Side-chain substitutions in a nanobody modelled against a bacterial HNH domain-containing protein

A leucine in a cysteine-bearing loop, close to a helix rich in acidic residues, marked the site studied on the target, a bacterial HNH domain-containing protein. All structures and outcomes were computed predictions, and nothing was measured in the laboratory.

The target sequence was: MRIKVDKADQMFSWYVRKRDDHCMRCLSPVGYNLKGQPNTHENSHYFGRRKENTRYDPENCDTLCTACHVTWGSEDREDYRDFKIKQLGEEGFKNLMIRSYLTKKKDRAASYIYAKTLYDSIPSLE

The starting nanobody was: QVQLQESGGGLVQAGGSLRLSCTASGRTSDIYASGWFRQAPGKEREFVATVSSSRGRTDYADSVKGRFTISRDNAKNTVYLQMNSLKPEDTAVYYCAAGPFGPSPRGRSKPYWGQGTQVTVSS

In the starting model, the nanobody met the target through its three complementarity-determining regions (CDRs) and framework residue Phe37. A script made each variant by substituting nanobody residues in the running best, initially the starting design, and the two were then compared.

The first variant combined Ser29→Thr and Tyr32→Asn in CDR1 with Ser52→Tyr in CDR2. Ser29 had no steady partner, Tyr32 rested against target Phe83, and Ser52 grazed target Asp79. The predicted consequence for complex formation was a loss. No reliable pose emerged, so lost aromatic packing at position 32 and crowding at 52 remained only possible explanations.

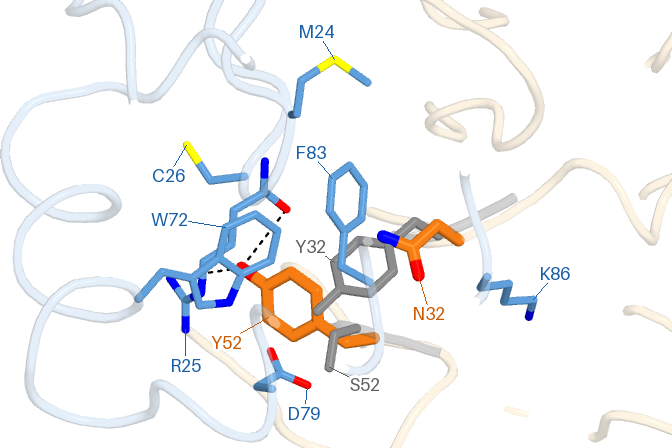
Tyr32→Asn and Ser52→Tyr, with old side chains in gray, new ones in orange, and target residues including Asp79 and Phe83 in blue. Here and below, any dashes link polar atoms that lie close in one sampled model; the description keeps to bonds found in a majority of the models.

Gly99→Asp altered a CDR3 residue that brushed target His22 and Leu27. Calculations indicated that it strongly disfavored complex formation. The nanobody could not be placed with confidence, perhaps because there was little room for a side chain here.

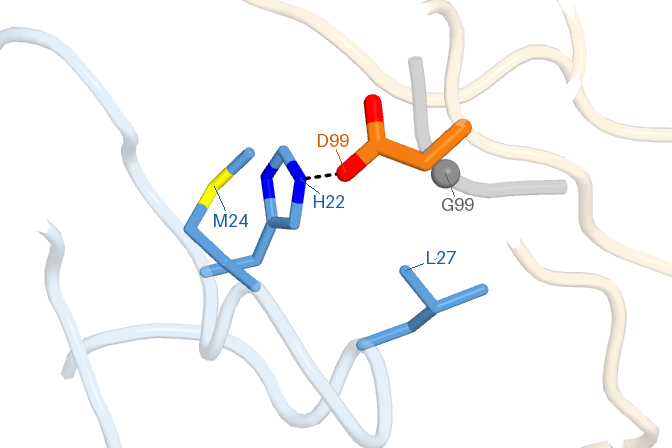
Gly99→Asp with target His22, Met24 and Leu27.

Phe101→His changed a CDR3 ring lying against target Gln87. Modelling suggested essentially unchanged binding, and the substitution was not kept. The histidine made no consistent contact, implying that the original packing contributed little in this pose.

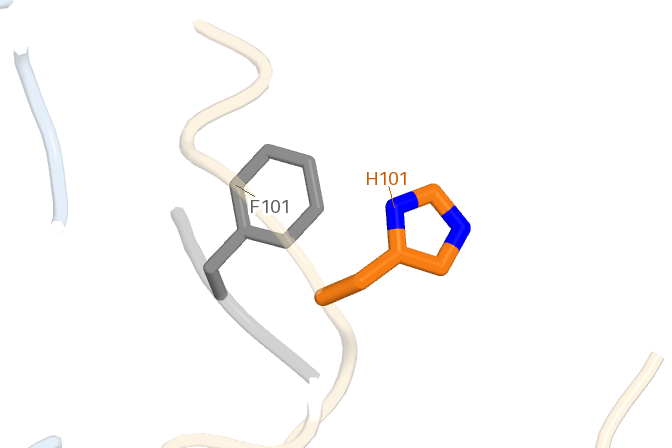
Phe101→His, with the earlier nanobody superimposed on the new pose.

Gly99→Val returned to the glycine beside target His22 and Leu27. Under this substitution, the interface was expected to become much weaker. Again no dependable pose was found. Since charged and nonpolar replacements had fared alike, the position probably required either glycine's small size or its backbone freedom.

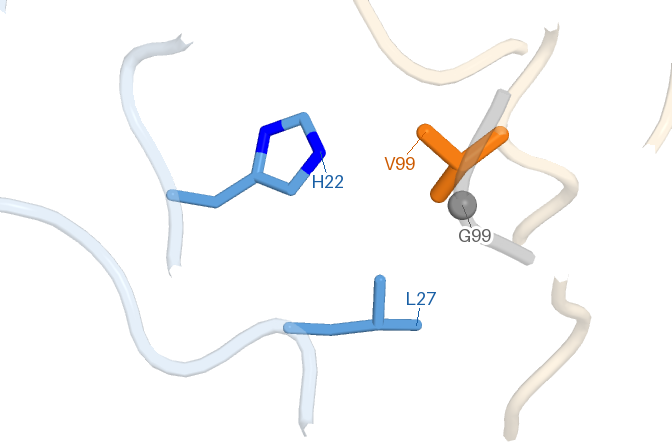
Gly99→Val with target His22 and Leu27.

Asp59→Tyr replaced a CDR2 carboxylate that formed a salt bridge with target Arg25. The likeliest reading of the prediction was no real difference in affinity, so the starting design stood. The tyrosine lay against target Arg25 and hydrogen-bonded to target Asp79, plausibly compensating for the lost charge pair.

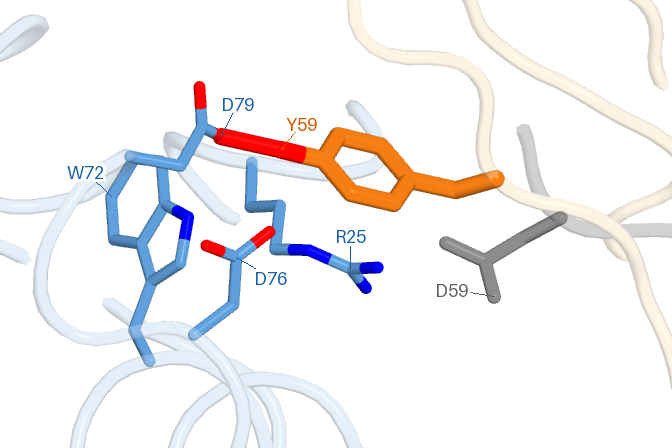
Asp59→Tyr with target Arg25, Trp72, Asp76 and Asp79.

Pro111→Leu changed a CDR3 residue resting on target His22. Following the substitution, the target was predicted to be bound better, and this variant became the running best. Leucine kept that contact and also reached target Leu27, probably burying more nonpolar surface. Other CDR3 contacts rearranged too, including new hydrogen bonds to target Gln87 and the backbone of target Lys18.

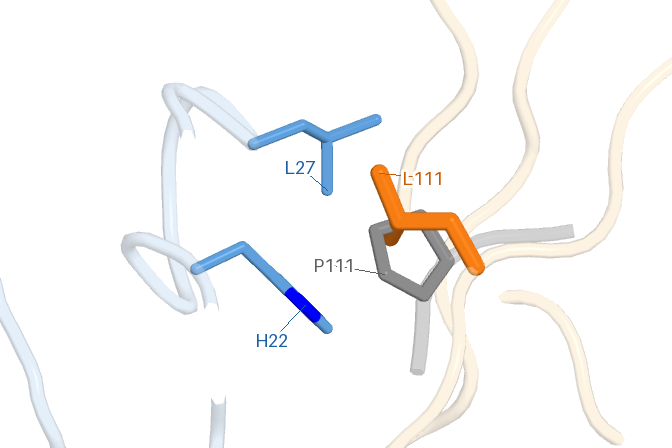
Pro111→Leu with target His22 and Leu27.

Thr50→Leu and Ser54→Arg in CDR2 were next combined with Arg106→Thr in CDR3. Thr50 sat against target Cys26, Ser54 skirted target Asp79, Asp82 and Lys86, and Arg106 leaned on target Leu118 and Ser121. The computed result was a large loss in complex formation. Without a trustworthy pose the cause stayed unresolved, although leucine may have crowded the target loop.

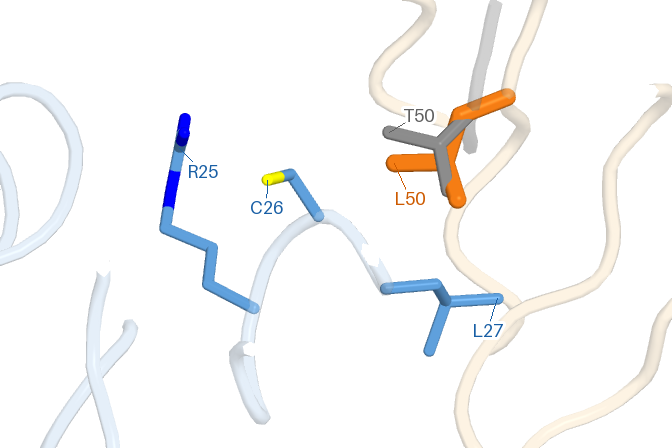
Thr50→Leu with target Arg25, Cys26 and Leu27.

Ser53→Gly in CDR2 came with Pro100→Ala and Gly107→Pro in CDR3. The old contacts were all light: Ser53 with target Lys86, Pro100 with target Met24, and Gly107 with target Arg19 and Ile122. Calculations indicated that the set strongly favored complex formation, and all three were carried forward. Gly53 only grazed target Asp79, and the other two had no steady partner in this model. The pose shifted, however: some CDR3 contacts disappeared, while nanobody Tyr32 hydrogen-bonded to target His22 and the backbone of nanobody Ser29 and Ile31 to target Lys86. Redistributing flexible glycine and rigid proline may have reshaped the loops and seated CDR1 better, though no single substitution could be credited.

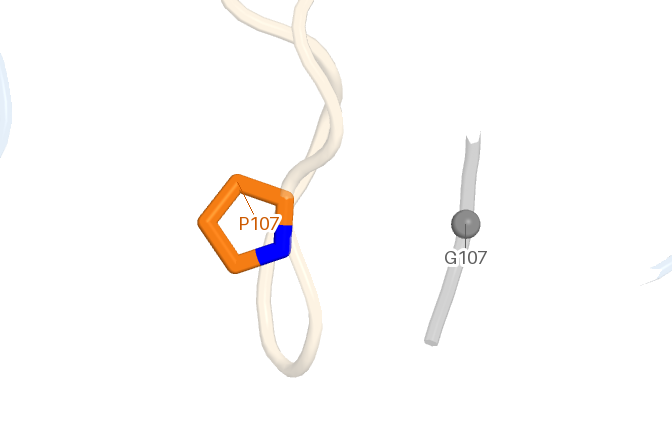
Gly107→Pro, with the earlier nanobody superimposed on the new pose.

Arg55→His, Ser109→Asp and Leu111→Ile followed. Arg55 in CDR2 formed salt bridges with target Glu78 and Asp82, Ser109 in CDR3 brushed target Asp20, His22 and Met24, and Leu111 spanned target His22 and Leu27. Modelling suggested much poorer binding. His55 lost both bridges, Asp109 made only glancing contacts, and Ile111 no longer reached target Leu27. Any of these could have contributed, and new salt bridges from nanobody Arg106 apparently did not compensate.

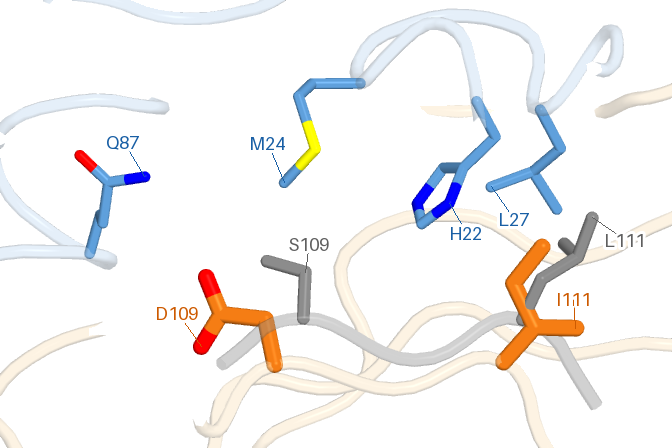
Ser109→Asp and Leu111→Ile with target His22, Met24, Leu27 and Gln87.

Ser52→Ala removed the hydroxyl from a residue now in marginal contact with target Arg25. The interface was expected to become weaker. Alanine had no steady partner, and nanobody Arg57 switched its salt bridge from target Asp76 to Asp79, approaching the like charge of target Arg25. The serine may therefore have helped to orient Arg57.

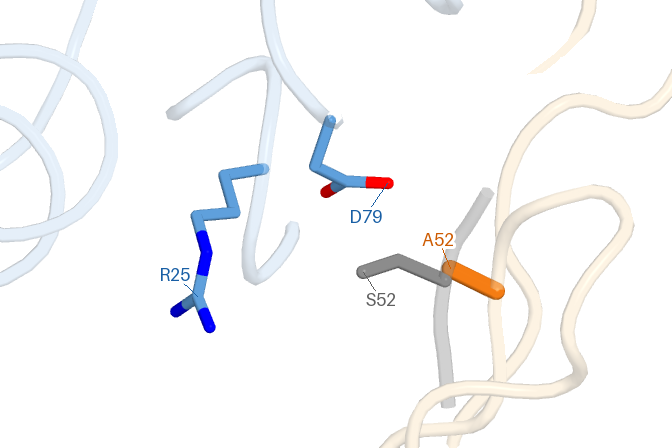
Ser52→Ala with target Arg25 and Asp79.

Ser54→Arg was then made alone, at a serine that lightly touched target Asp82. On the computed evidence, affinity was probably no different, and the running best stood. Arginine formed a salt bridge with that aspartate, but the cost of desolvating and ordering a long charged side chain may have cancelled the benefit.

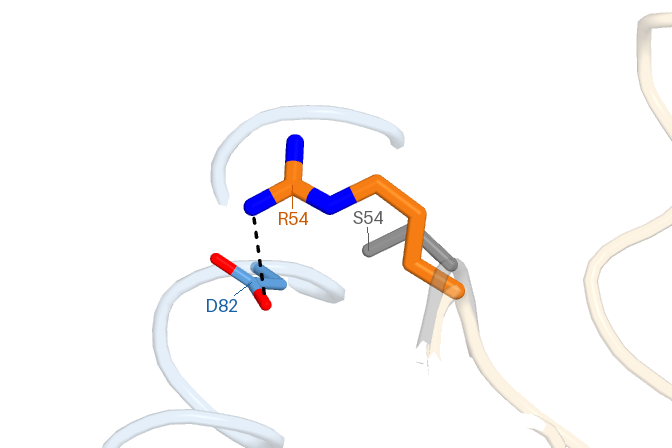
Ser54→Arg with target Asp82.

Ser54→Arg recurred alongside Ser29→Glu and Ser104→Gly. Ser54 bordered target Asp82, the backbone of Ser29 hydrogen-bonded to target Lys86, and Ser104 in CDR3 had no regular contact. Following these substitutions, the target was predicted to be bound better, and all three entered the running best. Arg54 paired with target Asp82, Glu29 kept the backbone bond, and Gly104 remained unengaged. Because the same salt bridge had made no difference alone, the contacts did not explain the gain.

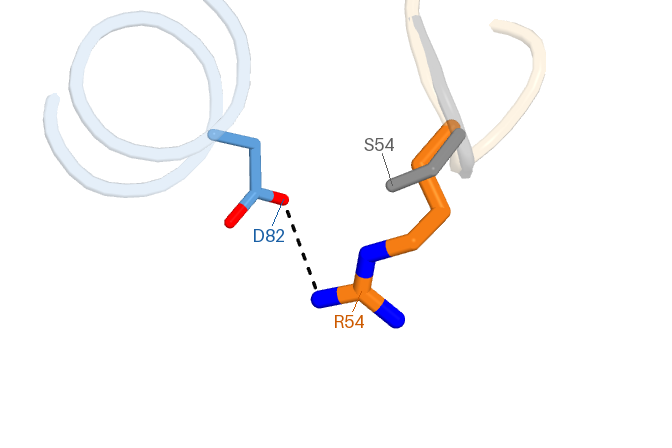
Ser54→Arg in the triple variant, with target Asp82.

Ala33→Leu, Ser34→Tyr and Gly35→Tyr enlarged three CDR1 residues around target Leu27, which the alanine pressed against and the others grazed. The predicted consequence was a large loss in complex formation. Leu33 and Tyr35 reached target Cys26, while Tyr34 found no steady partner. The pose shifted, separating nanobody Phe37 from target Leu27 and breaking the bond between nanobody Tyr32 and target His22. The added bulk had probably displaced a closely fitted loop.

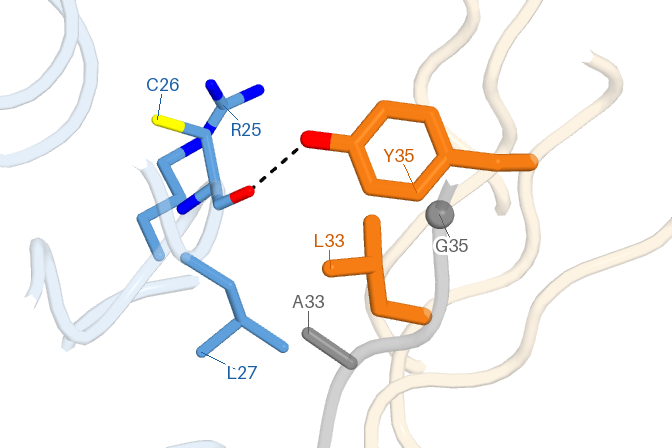
Ala33→Leu and Gly35→Tyr with target Arg25, Cys26 and Leu27.

Another variant carried Tyr32→Asp, Ser34→Gln and Ser52→Thr. Tyr32 hydrogen-bonded to target His22 and lay against target Met24 and Phe83, while the serines brushed target Leu27 and Arg25, respectively. Calculations indicated that complex formation was strongly disfavored. Asp32 and Gln34 made only faint contacts, Thr52 pressed on target Arg25, and nanobody Glu29 lost its bond to target Lys86. Removal of the aromatic ring was a plausible cause, though it was not isolated.

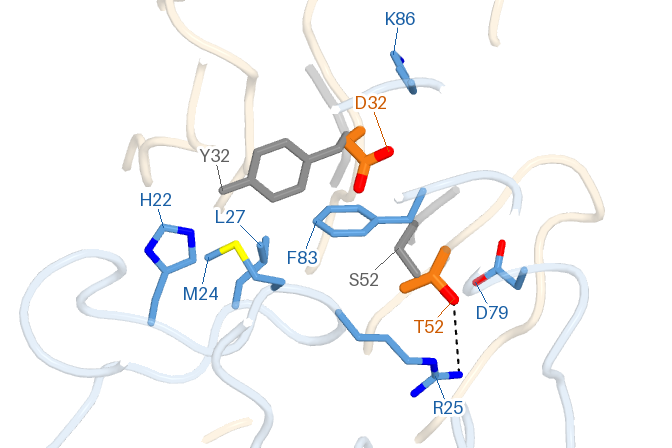
Tyr32→Asp and Ser52→Thr with target residues including His22, Met24, Arg25 and Phe83.

Arg55→Val, Gly99→Asp and Leu111→Val were tested together. Arg55 paired with target Glu78 and Asp82, Gly99 bordered target Leu27, and Leu111 covered target His22 and Leu27. Modelling suggested far poorer binding and gave no credible pose. Gly99→Asp had been damaging alone and might have sufficed, although the valines also removed charge and reach.

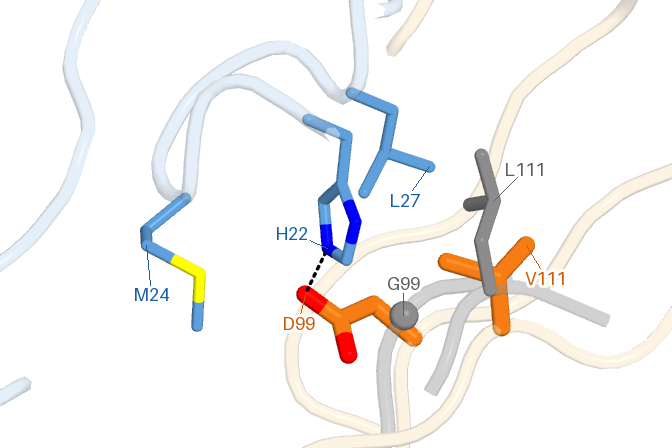
Gly99→Asp and Leu111→Val with target His22, Met24 and Leu27.

Tyr32→His was combined with Arg57→Asn and Leu111→His. Tyr32 engaged target His22, Met24 and Phe83, Arg57 formed a salt bridge with target Asp76, and Leu111 met target His22 and Leu27. The interface was expected to become much weaker. Both histidines preserved the packing, but His32 hydrogen-bonded to the backbone of target Met24 instead of His22, and Asn57 exchanged the salt bridge for a hydrogen bond to target Asp79. The lost charge, or polar rings against nonpolar partners, may have been responsible.

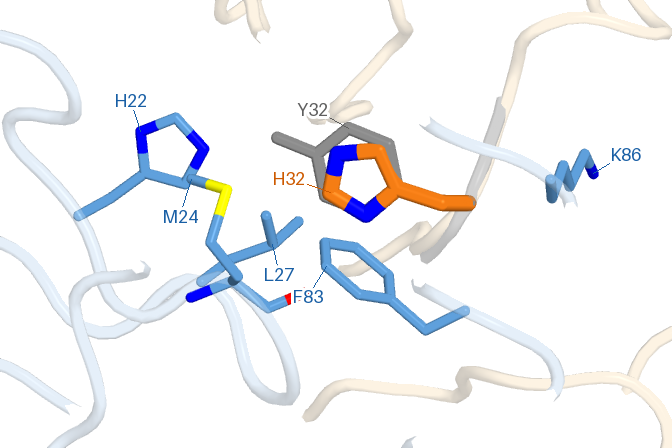
Tyr32→His with target residues including His22, Met24 and Phe83.

Asp59→Tyr was tried again in this background, where the aspartate still paired with target Arg25. The prediction once more read as no real difference in affinity, and the substitution was not retained. Tyrosine lay against target Arg25, Cys26 and Cys68, apparently an even exchange for the salt bridge.

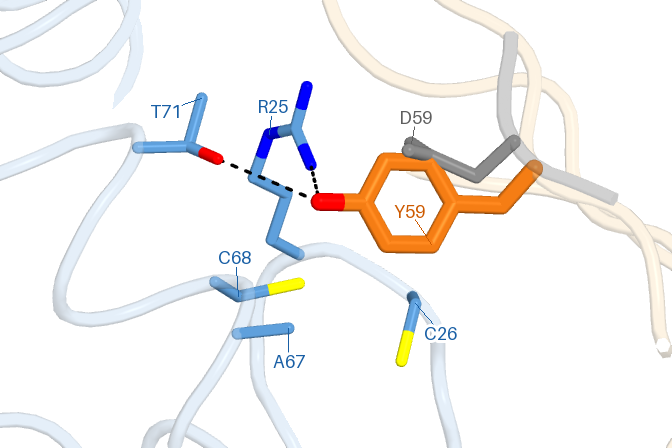
Asp59→Tyr with target residues including Arg25, Cys26 and Cys68.

The best design overall carried Ser29→Glu, Ser53→Gly, Ser54→Arg, Pro100→Ala, Ser104→Gly, Gly107→Pro and Pro111→Leu. It had a confidently modelled interface and was predicted to bind far better than the starting nanobody.

Its sequence was: QVQLQESGGGLVQAGGSLRLSCTASGRTEDIYASGWFRQAPGKEREFVATVSGRRGRTDYADSVKGRFTISRDNAKNTVYLQMNSLKPEDTAVYYCAAGAFGPGPRPRSKLYWGQGTQVTVSS

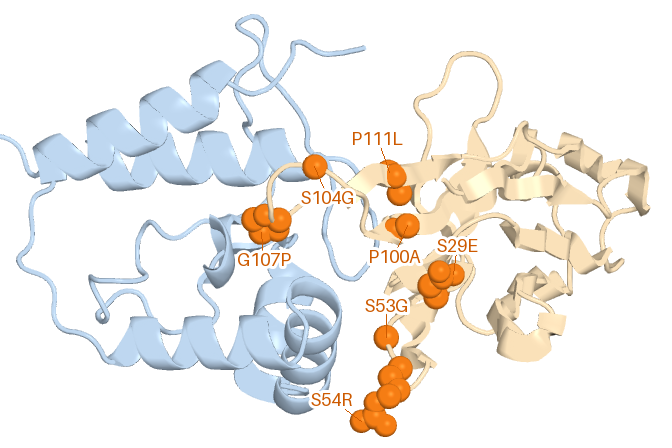
The final complex, with the target in pale blue, the nanobody in pale orange, and side chains differing from the start as orange spheres.

Taken together, the predictions favored a close nonpolar fit around target Leu27, supplied by nanobody Ala33, Phe37 and Leu111, the last being the only substitution that helped alone. In the preferred pose, nanobody Tyr32 offered a ring to target Met24 and Phe83 and a hydrogen bond to target His22, while the CDR1 backbone held target Lys86. Nanobody Phe101 lay against target Phe83, Lys86 and Gln87, and Pro107 against target Pro58, Glu59 and Gln87. In CDR2, Thr50 met target Cys26, and arginines at 55 and 57 complemented target Glu78, Asp82 and Asp76. Serine was preferred to alanine at 52, arginine at 54 added little alone, and position 59 accepted aspartate or tyrosine.

The predictions argued most directly against replacing nanobody Gly99. On the less specific evidence of combined substitutions, they also disfavored bulk at nanobody positions 33 to 35, removal of Tyr32, Arg55 or Arg57, and β-branched or polar replacements for Leu111.